# Reading an antibody interface against ribosomal protein eL38

The target is large ribosomal subunit protein eL38 from Neurospora crassa: MPQEIGDIKKFIEICRRKDASAARIKKNKATQQIKFKVRCQKYLYTLVLKDSDKAEKLKASLPPSLTIADVAKRNKKQTA

The starting binder is an antibody Fv: VH: QVQLQESGPGLVKPSQTLSLTCSFSGFSLNDPFVDVGWIRQPSGKGLEWLAYIYGPENIYYNPSLKSRLTISKDTSKNQVSLKITSVTAADTAVYFCARQDFDDDSYWGQGTLVTVSS VL: DIQMTQSTSSLSASVGDRVTITCRASQRINNYLAWYQQKPGKAVKLLIYYANRLQSGVPSRFSGSGSGTDYTLTISSLQQEDFATYFCQQHYDSPITFGQGTKLEIK

Predicted structure:
Amino acid sequence: MPQEIGDIKKFIEICRRKDASAARIKKNKATQQIKFKVRCQKYLYTLVLKDSDKAEKLKASLPPSLTIADVAKRNKKQTA
Amino acid sequence: QVQLQESGPGLVKPSQTLSLTCSFSGFSLNDPFVDVGWIRQPSGKGLEWLAYIYGPENIYYNPSLKSRLTISKDTSKNQVSLKITSVTAADTAVYFCARQDFDDDSYWGQGTLVTVSS
Amino acid sequence: DIQMTQSTSSLSASVGDRVTITCRASQRINNYLAWYQQKPGKAVKLLIYYANRLQSGVPSRFSGSGSGTDYTLTISSLQQEDFATYFCQQHYDSPITFGQGTKLEIK
Repeated sequence: MPQEIGDIKKFIEICRRKDASAARIKKNKATQQIKFKVRCQKYLYTLVLKDSDKAEKLKASLPPSLTIADVAKRNKKQTA
Repeated sequence: QVQLQESGPGLVKPSQTLSLTCSFSGFSLNDPFVDVGWIRQPSGKGLEWLAYIYGPENIYYNPSLKSRLTISKDTSKNQVSLKITSVTAADTAVYFCARQDFDDDSYWGQGTLVTVSS
Repeated sequence: DIQMTQSTSSLSASVGDRVTITCRASQRINNYLAWYQQKPGKAVKLLIYYANRLQSGVPSRFSGSGSGTDYTLTISSLQQEDFATYFCQQHYDSPITFGQGTKLEIK
């Protein structure tokens, strides 16, 4: 179930949970929104930021055991 | 673009198993941030959530129907399936599959009508 | 299970009217509430999530408000294309549950 979290500190605590299995960072260049998602067993939590400096600090604060995908660096499918 | 489409039998006899398939494009079931679920709407009534699935083994059923429901996925075919056993007239409804993550658009199929009748 | 109640099943209004649709949860749901629009023959459309956040591509005449157990969808100036059925949905806890719907009809 998707749930938005408004508090950065609470989001970091969720990312430290044992059931946190993956994280994703996605930037929307049109809105300047940076969305952090963490997949837990039941819930999919989202934190929305607009400050890129806060986003980089948050990214650095995430547990190293949590796999993090940065969607802004994903390429489209390429054909050979 | 993300698209989902339901397919089903149209007509099922009472006591049989209802099988539904959601075929989709524009995303992968291997993505841990993708939840695909089933919702139904009996004629003239509200929506009832049935189940959703994400990742390899994370499945959640509506507790009132759990004993009759099986949701599964086929990643190679881009499909999510739902089975409902021992159907009755109360299972007559339009069945929707949907993906919801609230980051992007919410994506629902257009629905498929299933009628349970002799 | 968390029950979602839309006390009004049908509402008549004219183009240009301000319309308010209400939804009540059987317990507090911490703003984990969404509003959907359903038209015959069309896919269900998300309008509002997290009680008051407008989904991308949804006109600004739609807004959501409320907290705790009482939530509201408002259409500030009704347009012809807004005649539809509207459902609230909670996603605070499993099972996900919906209100019964409010049908908005032309007066």

The site spans the target's N-terminal strand, Met1 to Glu4, neighbouring strands bearing the basic Arg24, Lys35, Lys37 and Arg39, and a loop holding Gln41 and Lys42. Binder residues carry H: or L: for the heavy or light chain, while target residues have no prefix. Numbering is sequential along each chain rather than following an antibody scheme. All structures here are computed, so every effect on binding is a prediction, not a measurement.

## Step 1

The starting design is our incumbent. H:Pro56 has no stable target contact, while L:His91 hydrogen-bonds with Pro2 and Gln3. What is your verdict on H:Pro56Gly with L:His91Phe: a help, a hindrance, or neither?

Neither, really, by prediction, so the incumbent stays. The phenylalanine rests against Pro2 without those hydrogen bonds, the glycine stays clear of the target, and the binder shifts position. Gains and losses may cancel.

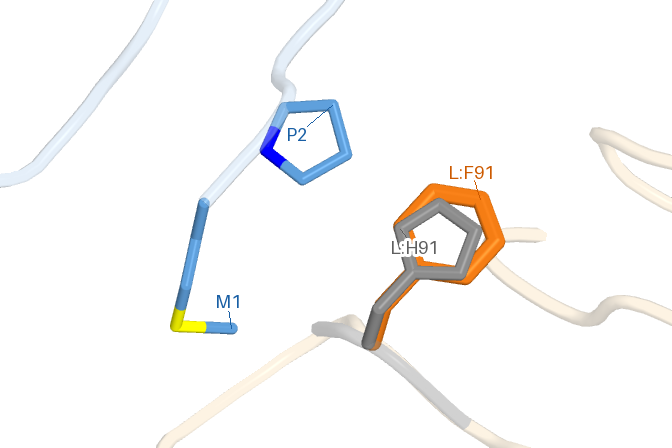
L:His91Phe near Met1 and Pro2, with the old binder overlaid on the new pose, the old side chain gray, the new one orange and target residues blue. Each close-up shows one of several predicted models, with close polar atoms joined by dashes; the text counts only contacts that most of the models share.

## Step 2

L:Tyr49 grazes Glu4, and the backbone of L:Tyr92 hydrogen-bonds to Gln3 and Tyr43. True or false: L:Tyr49Arg with L:Tyr92Ser weakens predicted binding?

False; it barely shifts, and neither edit is kept. The serine makes the same bonds, which need no aromatic side chain. The arginine sits near the similarly charged Lys35, with no evident net cost for the pair.

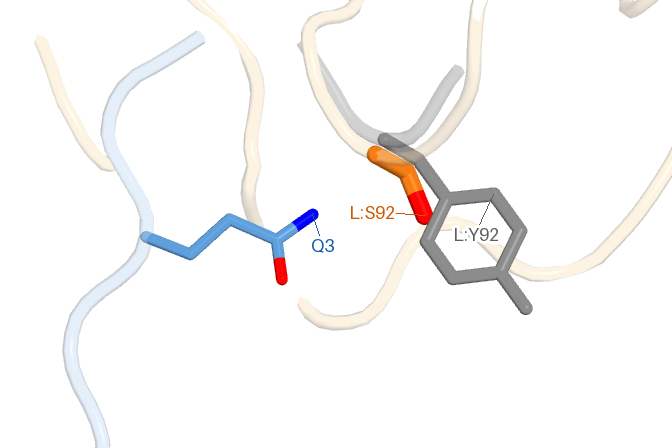
L:Tyr92Ser beside Gln3.

## Step 3

L:Tyr50 lies against Glu4, and L:Asp93 forms a salt bridge with Lys42. Does a variant with L:Tyr50Asn and L:Asp93Phe lose or gain affinity?

It loses predicted affinity and is set aside. The asparagine still meets Glu4 and adds a hydrogen bond, but the phenylalanine only brushes Tyr43. Losing the Lys42 bridge, along with that from H:Asp31 to Arg24, is a plausible cause.

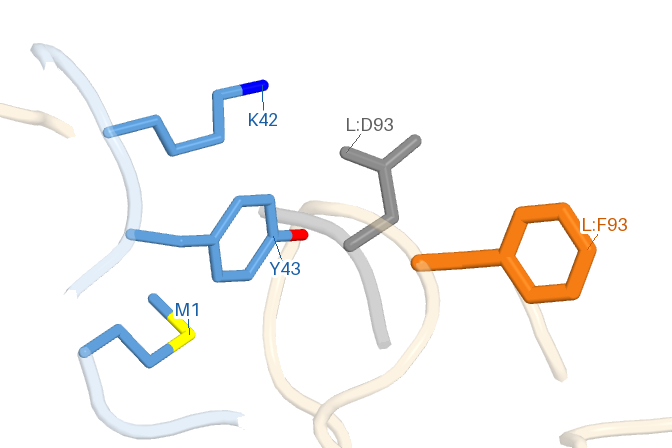
L:Asp93Phe with Met1, Lys42 and Tyr43.

## Step 4

H:Asp35 pairs its charge with Arg39, while L:Tyr49 skims Glu4. So if we introduce H:Asp35Tyr and L:Tyr49His, does binding go down?

Yes, modelled binding drops sharply, and the incumbent stands. The tyrosine reaches Met1 and hydrogen-bonds to Arg39, the histidine makes no lasting contact, and the pose moves. A bulky neutral ring probably substitutes poorly for a compact carboxylate facing arginine.

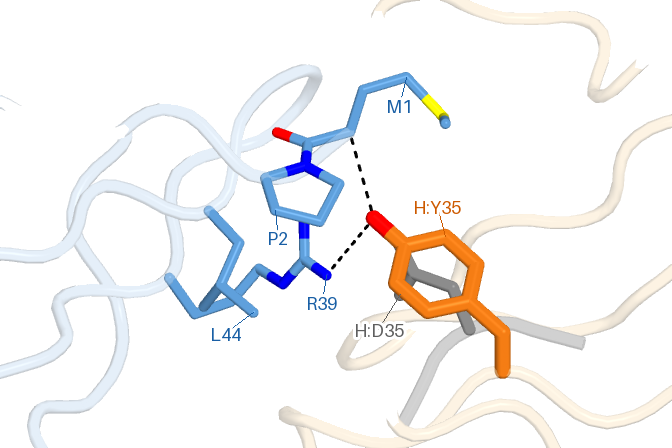
H:Asp35Tyr among Met1, Pro2, Arg39 and Leu44.

## Step 5

H:Phe33 nestles against Ala22 to Arg24, Lys37 to Arg39, and Leu44. L:Tyr32 covers Gln3 and Glu4, bonding to the latter's backbone. True or false: H:Phe33Trp with L:Tyr32His changes binding very little?

False; computed binding deteriorates, and both edits are dropped. The new rings retain most contacts, but Val38 is no longer touched and the bridge from H:Asp31 to Arg24 disappears. The larger tryptophan may unsettle its neighbours, though the histidine could also be responsible.

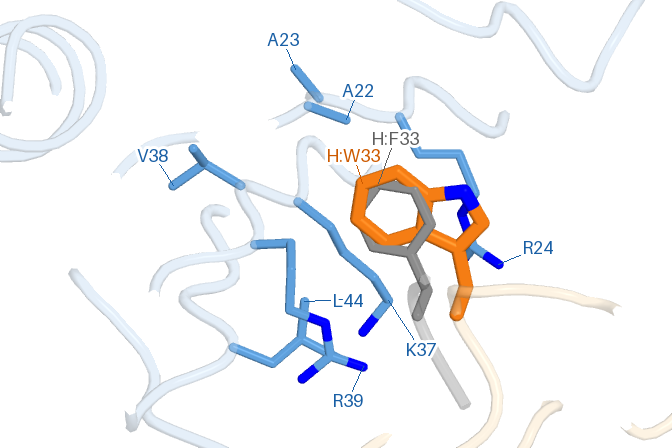
H:Phe33Trp against Ala22 to Arg24, Lys37 to Arg39, and Leu44.

## Step 6

H:Asn58 scarcely reaches Gln41, and L:Ser94 has only glancing contact with Met1 and Lys42. How would you judge H:Asn58Tyr with L:Ser94Gly: help, hindrance, or neither?

A help to predicted binding, and this variant becomes the incumbent. The tyrosine packs against Gln41 and Lys42, while the glycine remains marginal. A broad ring plausibly covers these long side chains better than asparagine can, although the edits are not tested separately.

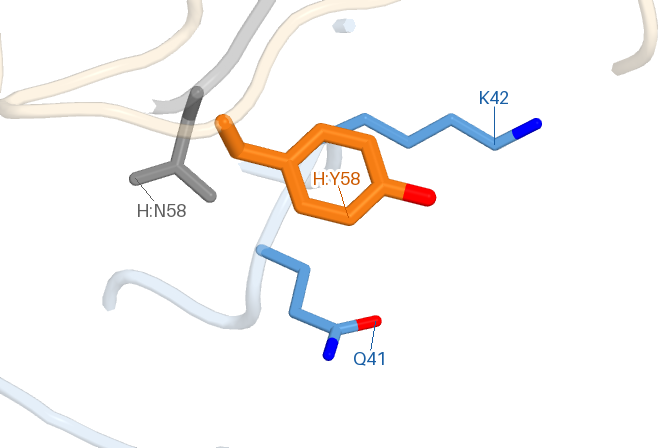
H:Asn58Tyr beside Gln41 and Lys42.

## Step 7

H:Pro32 now touches Ala22, and its backbone bonds to Arg39. H:Tyr58 lies along Gln41 and Lys42. True or false: H:Pro32Asp with H:Tyr58Asn makes a weaker binder?

True, it is predicted to be weaker, so we keep the incumbent. The aspartate retains the backbone bond but leaves Ala22 and gains no salt bridge. The asparagine hardly meets Gln41. Lost packing at either position could explain the decline.

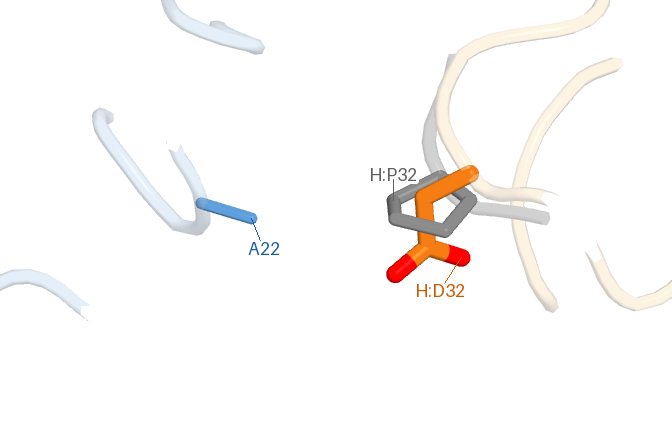
H:Pro32Asp next to Ala22.

## Step 8

L:Arg53 makes a salt bridge with Glu4, and L:Gly94 sits at the fringe of Met1 and Lys42. Can you tell me whether L:Arg53Asn with L:Gly94Met loses or gains affinity?

It loses a great deal of predicted affinity and is discarded. The methionine settles against Met1, but the short asparagine nearly loses Glu4, and H:Tyr58 comes off Lys42. Leaving Glu4 less engaged may be costly, as may crowding near Lys42.

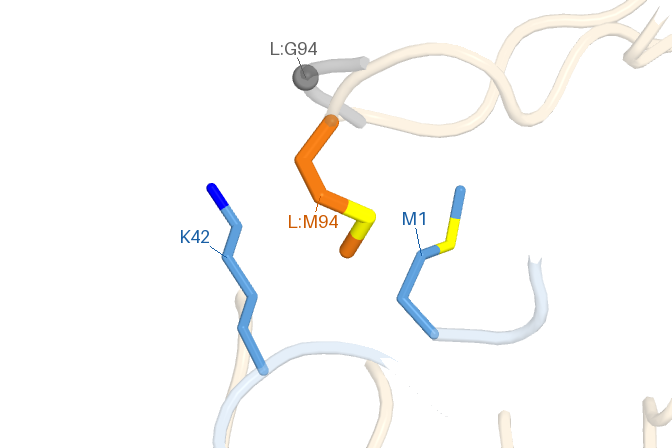
L:Gly94Met near Met1 and Lys42, with the old binder overlaid on the new pose.

## Step 9

L:Tyr32 still covers Gln3 and Glu4, and L:Arg53 still pairs with Glu4. If we introduce L:Tyr32Gln and L:Arg53Tyr, does binding go down?

No, modelled binding goes up, giving a new incumbent. The glutamine preserves the Gln3 packing and the bond to Glu4's backbone. L:Tyr53 hydrogen-bonds to Glu4 and rests on both Glu4 and Val48. The salt bridge thus seems dispensable when its replacement offers reach and surface, which asparagine lacks.

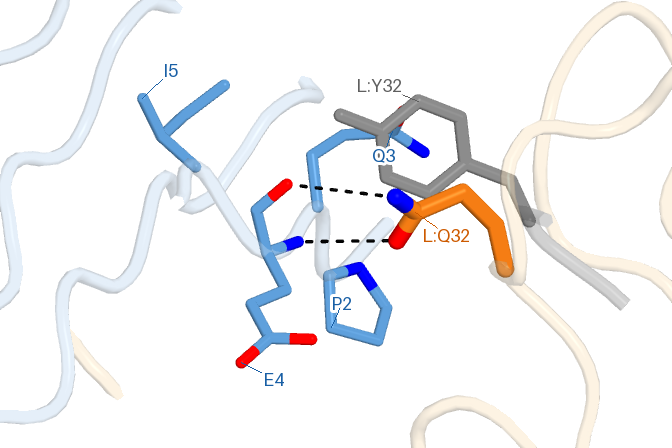
L:Tyr32Gln along Pro2, Gln3, Glu4 and Ile5.

## Step 10

Neither H:Pro56 nor H:Glu57 touches the target consistently. True or false: compared with the incumbent, H:Pro56Gly with H:Glu57Arg changes binding very little?

False; predicted binding improves, and both edits carry forward. The arginine merely brushes Ser21 and the glycine makes no stable contact, so their direct contacts do not explain the gain. An indirect effect is possible, since elsewhere L:Tyr50 gains a hydrogen bond to Lys37.

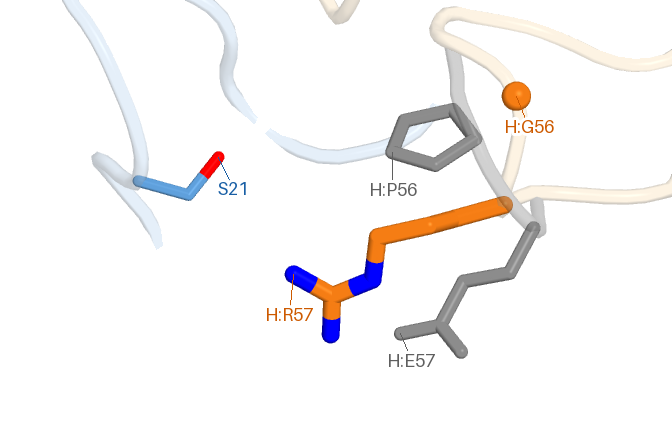
H:Glu57Arg and H:Pro56Gly, shown with Ser21.

## Step 11

L:Gln32 holds Gln3 and the Glu4 backbone. L:His91 lies against Pro2 and hydrogen-bonds with Pro2 and Gln3. Your verdict on L:Gln32Tyr with L:His91Phe: a help, a hindrance, or neither?

A large hindrance by prediction, so the incumbent remains. The tyrosine matches glutamine's contacts, but the phenylalanine keeps only the Pro2 packing, and H:Asp31 loses Arg24. Histidine's hydrogen bonds may matter, yet the same edit belongs to a neutral pair in step 1, so any cost seems masked there or dependent on context.

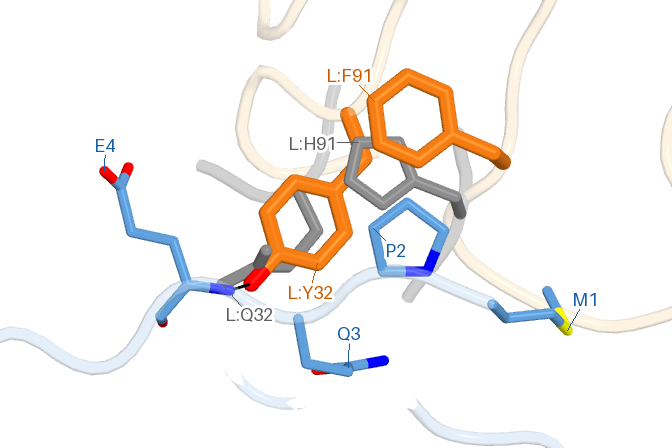
L:Gln32Tyr and L:His91Phe along Met1 to Glu4.

## Step 12

H:Tyr54 leans on Met1 and Lys42, and H:Tyr60 also on Lys42. Is affinity lost or gained with H:Tyr54Gln and H:Tyr60Glu?

Computed affinity is lost, and both tyrosines stay. The glutamine touches Met1 and bonds to its backbone, and the glutamate forms a salt bridge with Lys42. Polar groups must shed water to make such bonds, which may leave them worth less than aromatic packing here.

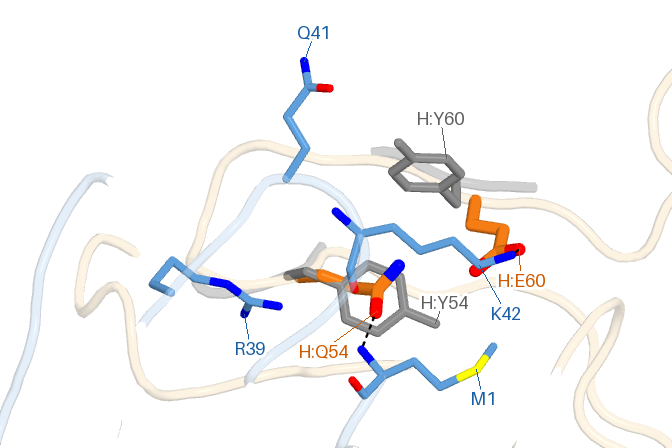
H:Tyr54Gln and H:Tyr60Glu with Met1, Arg39, Gln41 and Lys42.

## Step 13

L:Gln32 engages Gln3 and the Glu4 backbone, while L:Gly94 just reaches Met1 and Lys42. So with L:Gln32Tyr and L:Gly94Asp, does binding go down?

Yes, it is expected to drop, and the incumbent holds. The tyrosine adds packing against Glu4, and the aspartate meets Met1 and pairs with Lys42. However, H:Tyr60 leaves Lys42 and H:Asp103 loses its backbone bond to Lys35, perhaps outweighing the local gains.

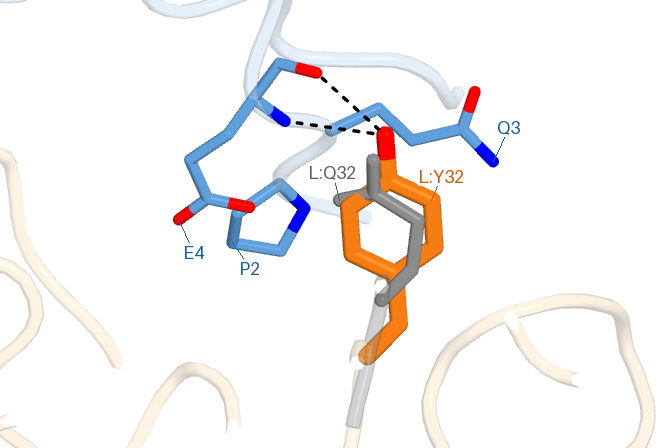
L:Gln32Tyr beside Pro2, Gln3 and Glu4.

## Step 14

H:Asp35 still bridges to Arg39, and L:Gln32 still meets Gln3 and Glu4. True or false: H:Asp35Trp with L:Gln32His leaves binding much as it is?

False; predicted binding worsens, and neither edit is kept. The tryptophan finds no stable contact, the histidine bonds to Gln3 instead of Glu4's backbone, and the pose changes. As in step 4, trading the Arg39 bridge for bulk is a likely contributor.

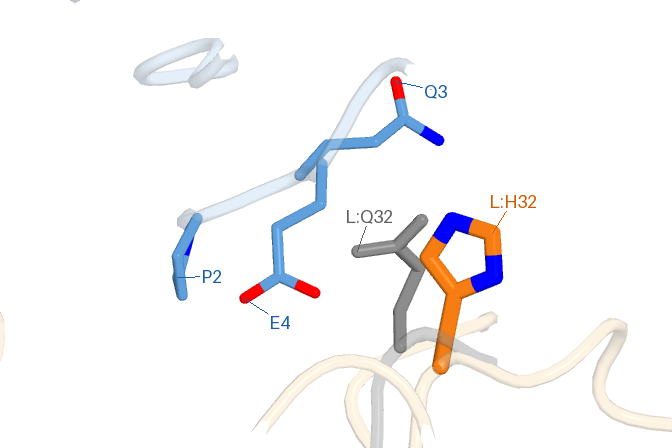
L:Gln32His beside Pro2, Gln3 and Glu4.

## What the target wants

The best design overall is the incumbent from step 10: VH: QVQLQESGPGLVKPSQTLSLTCSFSGFSLNDPFVDVGWIRQPSGKGLEWLAYIYGGRYIYYNPSLKSRLTISKDTSKNQVSLKITSVTAADTAVYFCARQDFDDDSYWGQGTLVTVSS VL: DIQMTQSTSSLSASVGDRVTITCRASQRINNQLAWYQQKPGKAVKLLIYYANYLQSGVPSRFSGSGSGTDYTLTISSLQQEDFATYFCQQHYDGPITFGQGTKLEIK

It carries H:Pro56Gly, H:Glu57Arg, H:Asn58Tyr, L:Tyr32Gln, L:Arg53Tyr and L:Ser94Gly. It is predicted to bind far better than the start, with a confidently modelled interface.

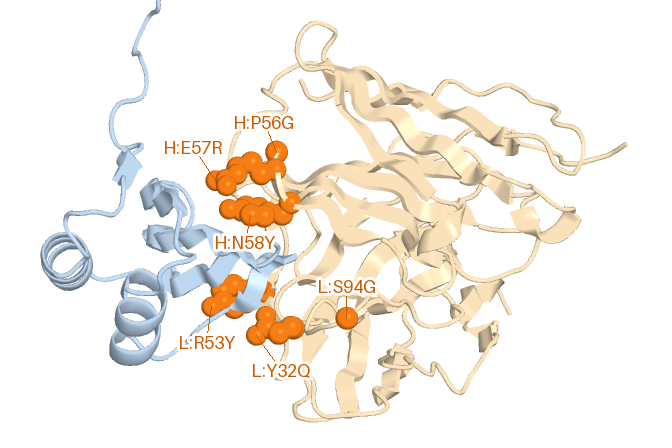
The whole final complex, with the target pale blue, the binder pale orange and side chains that differ from the start as orange spheres.

Because the edits come in pairs, preferences at single positions are inferences. The predictions favor acids facing the basic strands: H:Asp35 at Arg39, alongside the unedited H:Asp31 at Arg24, H:Asp103 at Lys26, and H:Asp104 at Lys35 and Lys37. They also favor aromatic packing, with H:Phe33 and the unedited H:Phe102 on those strands, and H:Tyr54, H:Tyr58 and H:Tyr60 around the Gln41 and Lys42 loop.

Along the target's N-terminal strand, they favor side chains that both pack and hydrogen-bond: L:Gln32, L:Tyr50, L:Tyr53 and probably L:His91. Nearby, L:Asp93 bonds to Tyr43, and designs with the small L:Gly94 fare better than those with methionine or aspartate there.

The predictions argue against large rings in place of H:Asp35 or L:Asp93, a short side chain in place of L:Tyr53, and giving up the tyrosine packing at Lys42 for a salt bridge.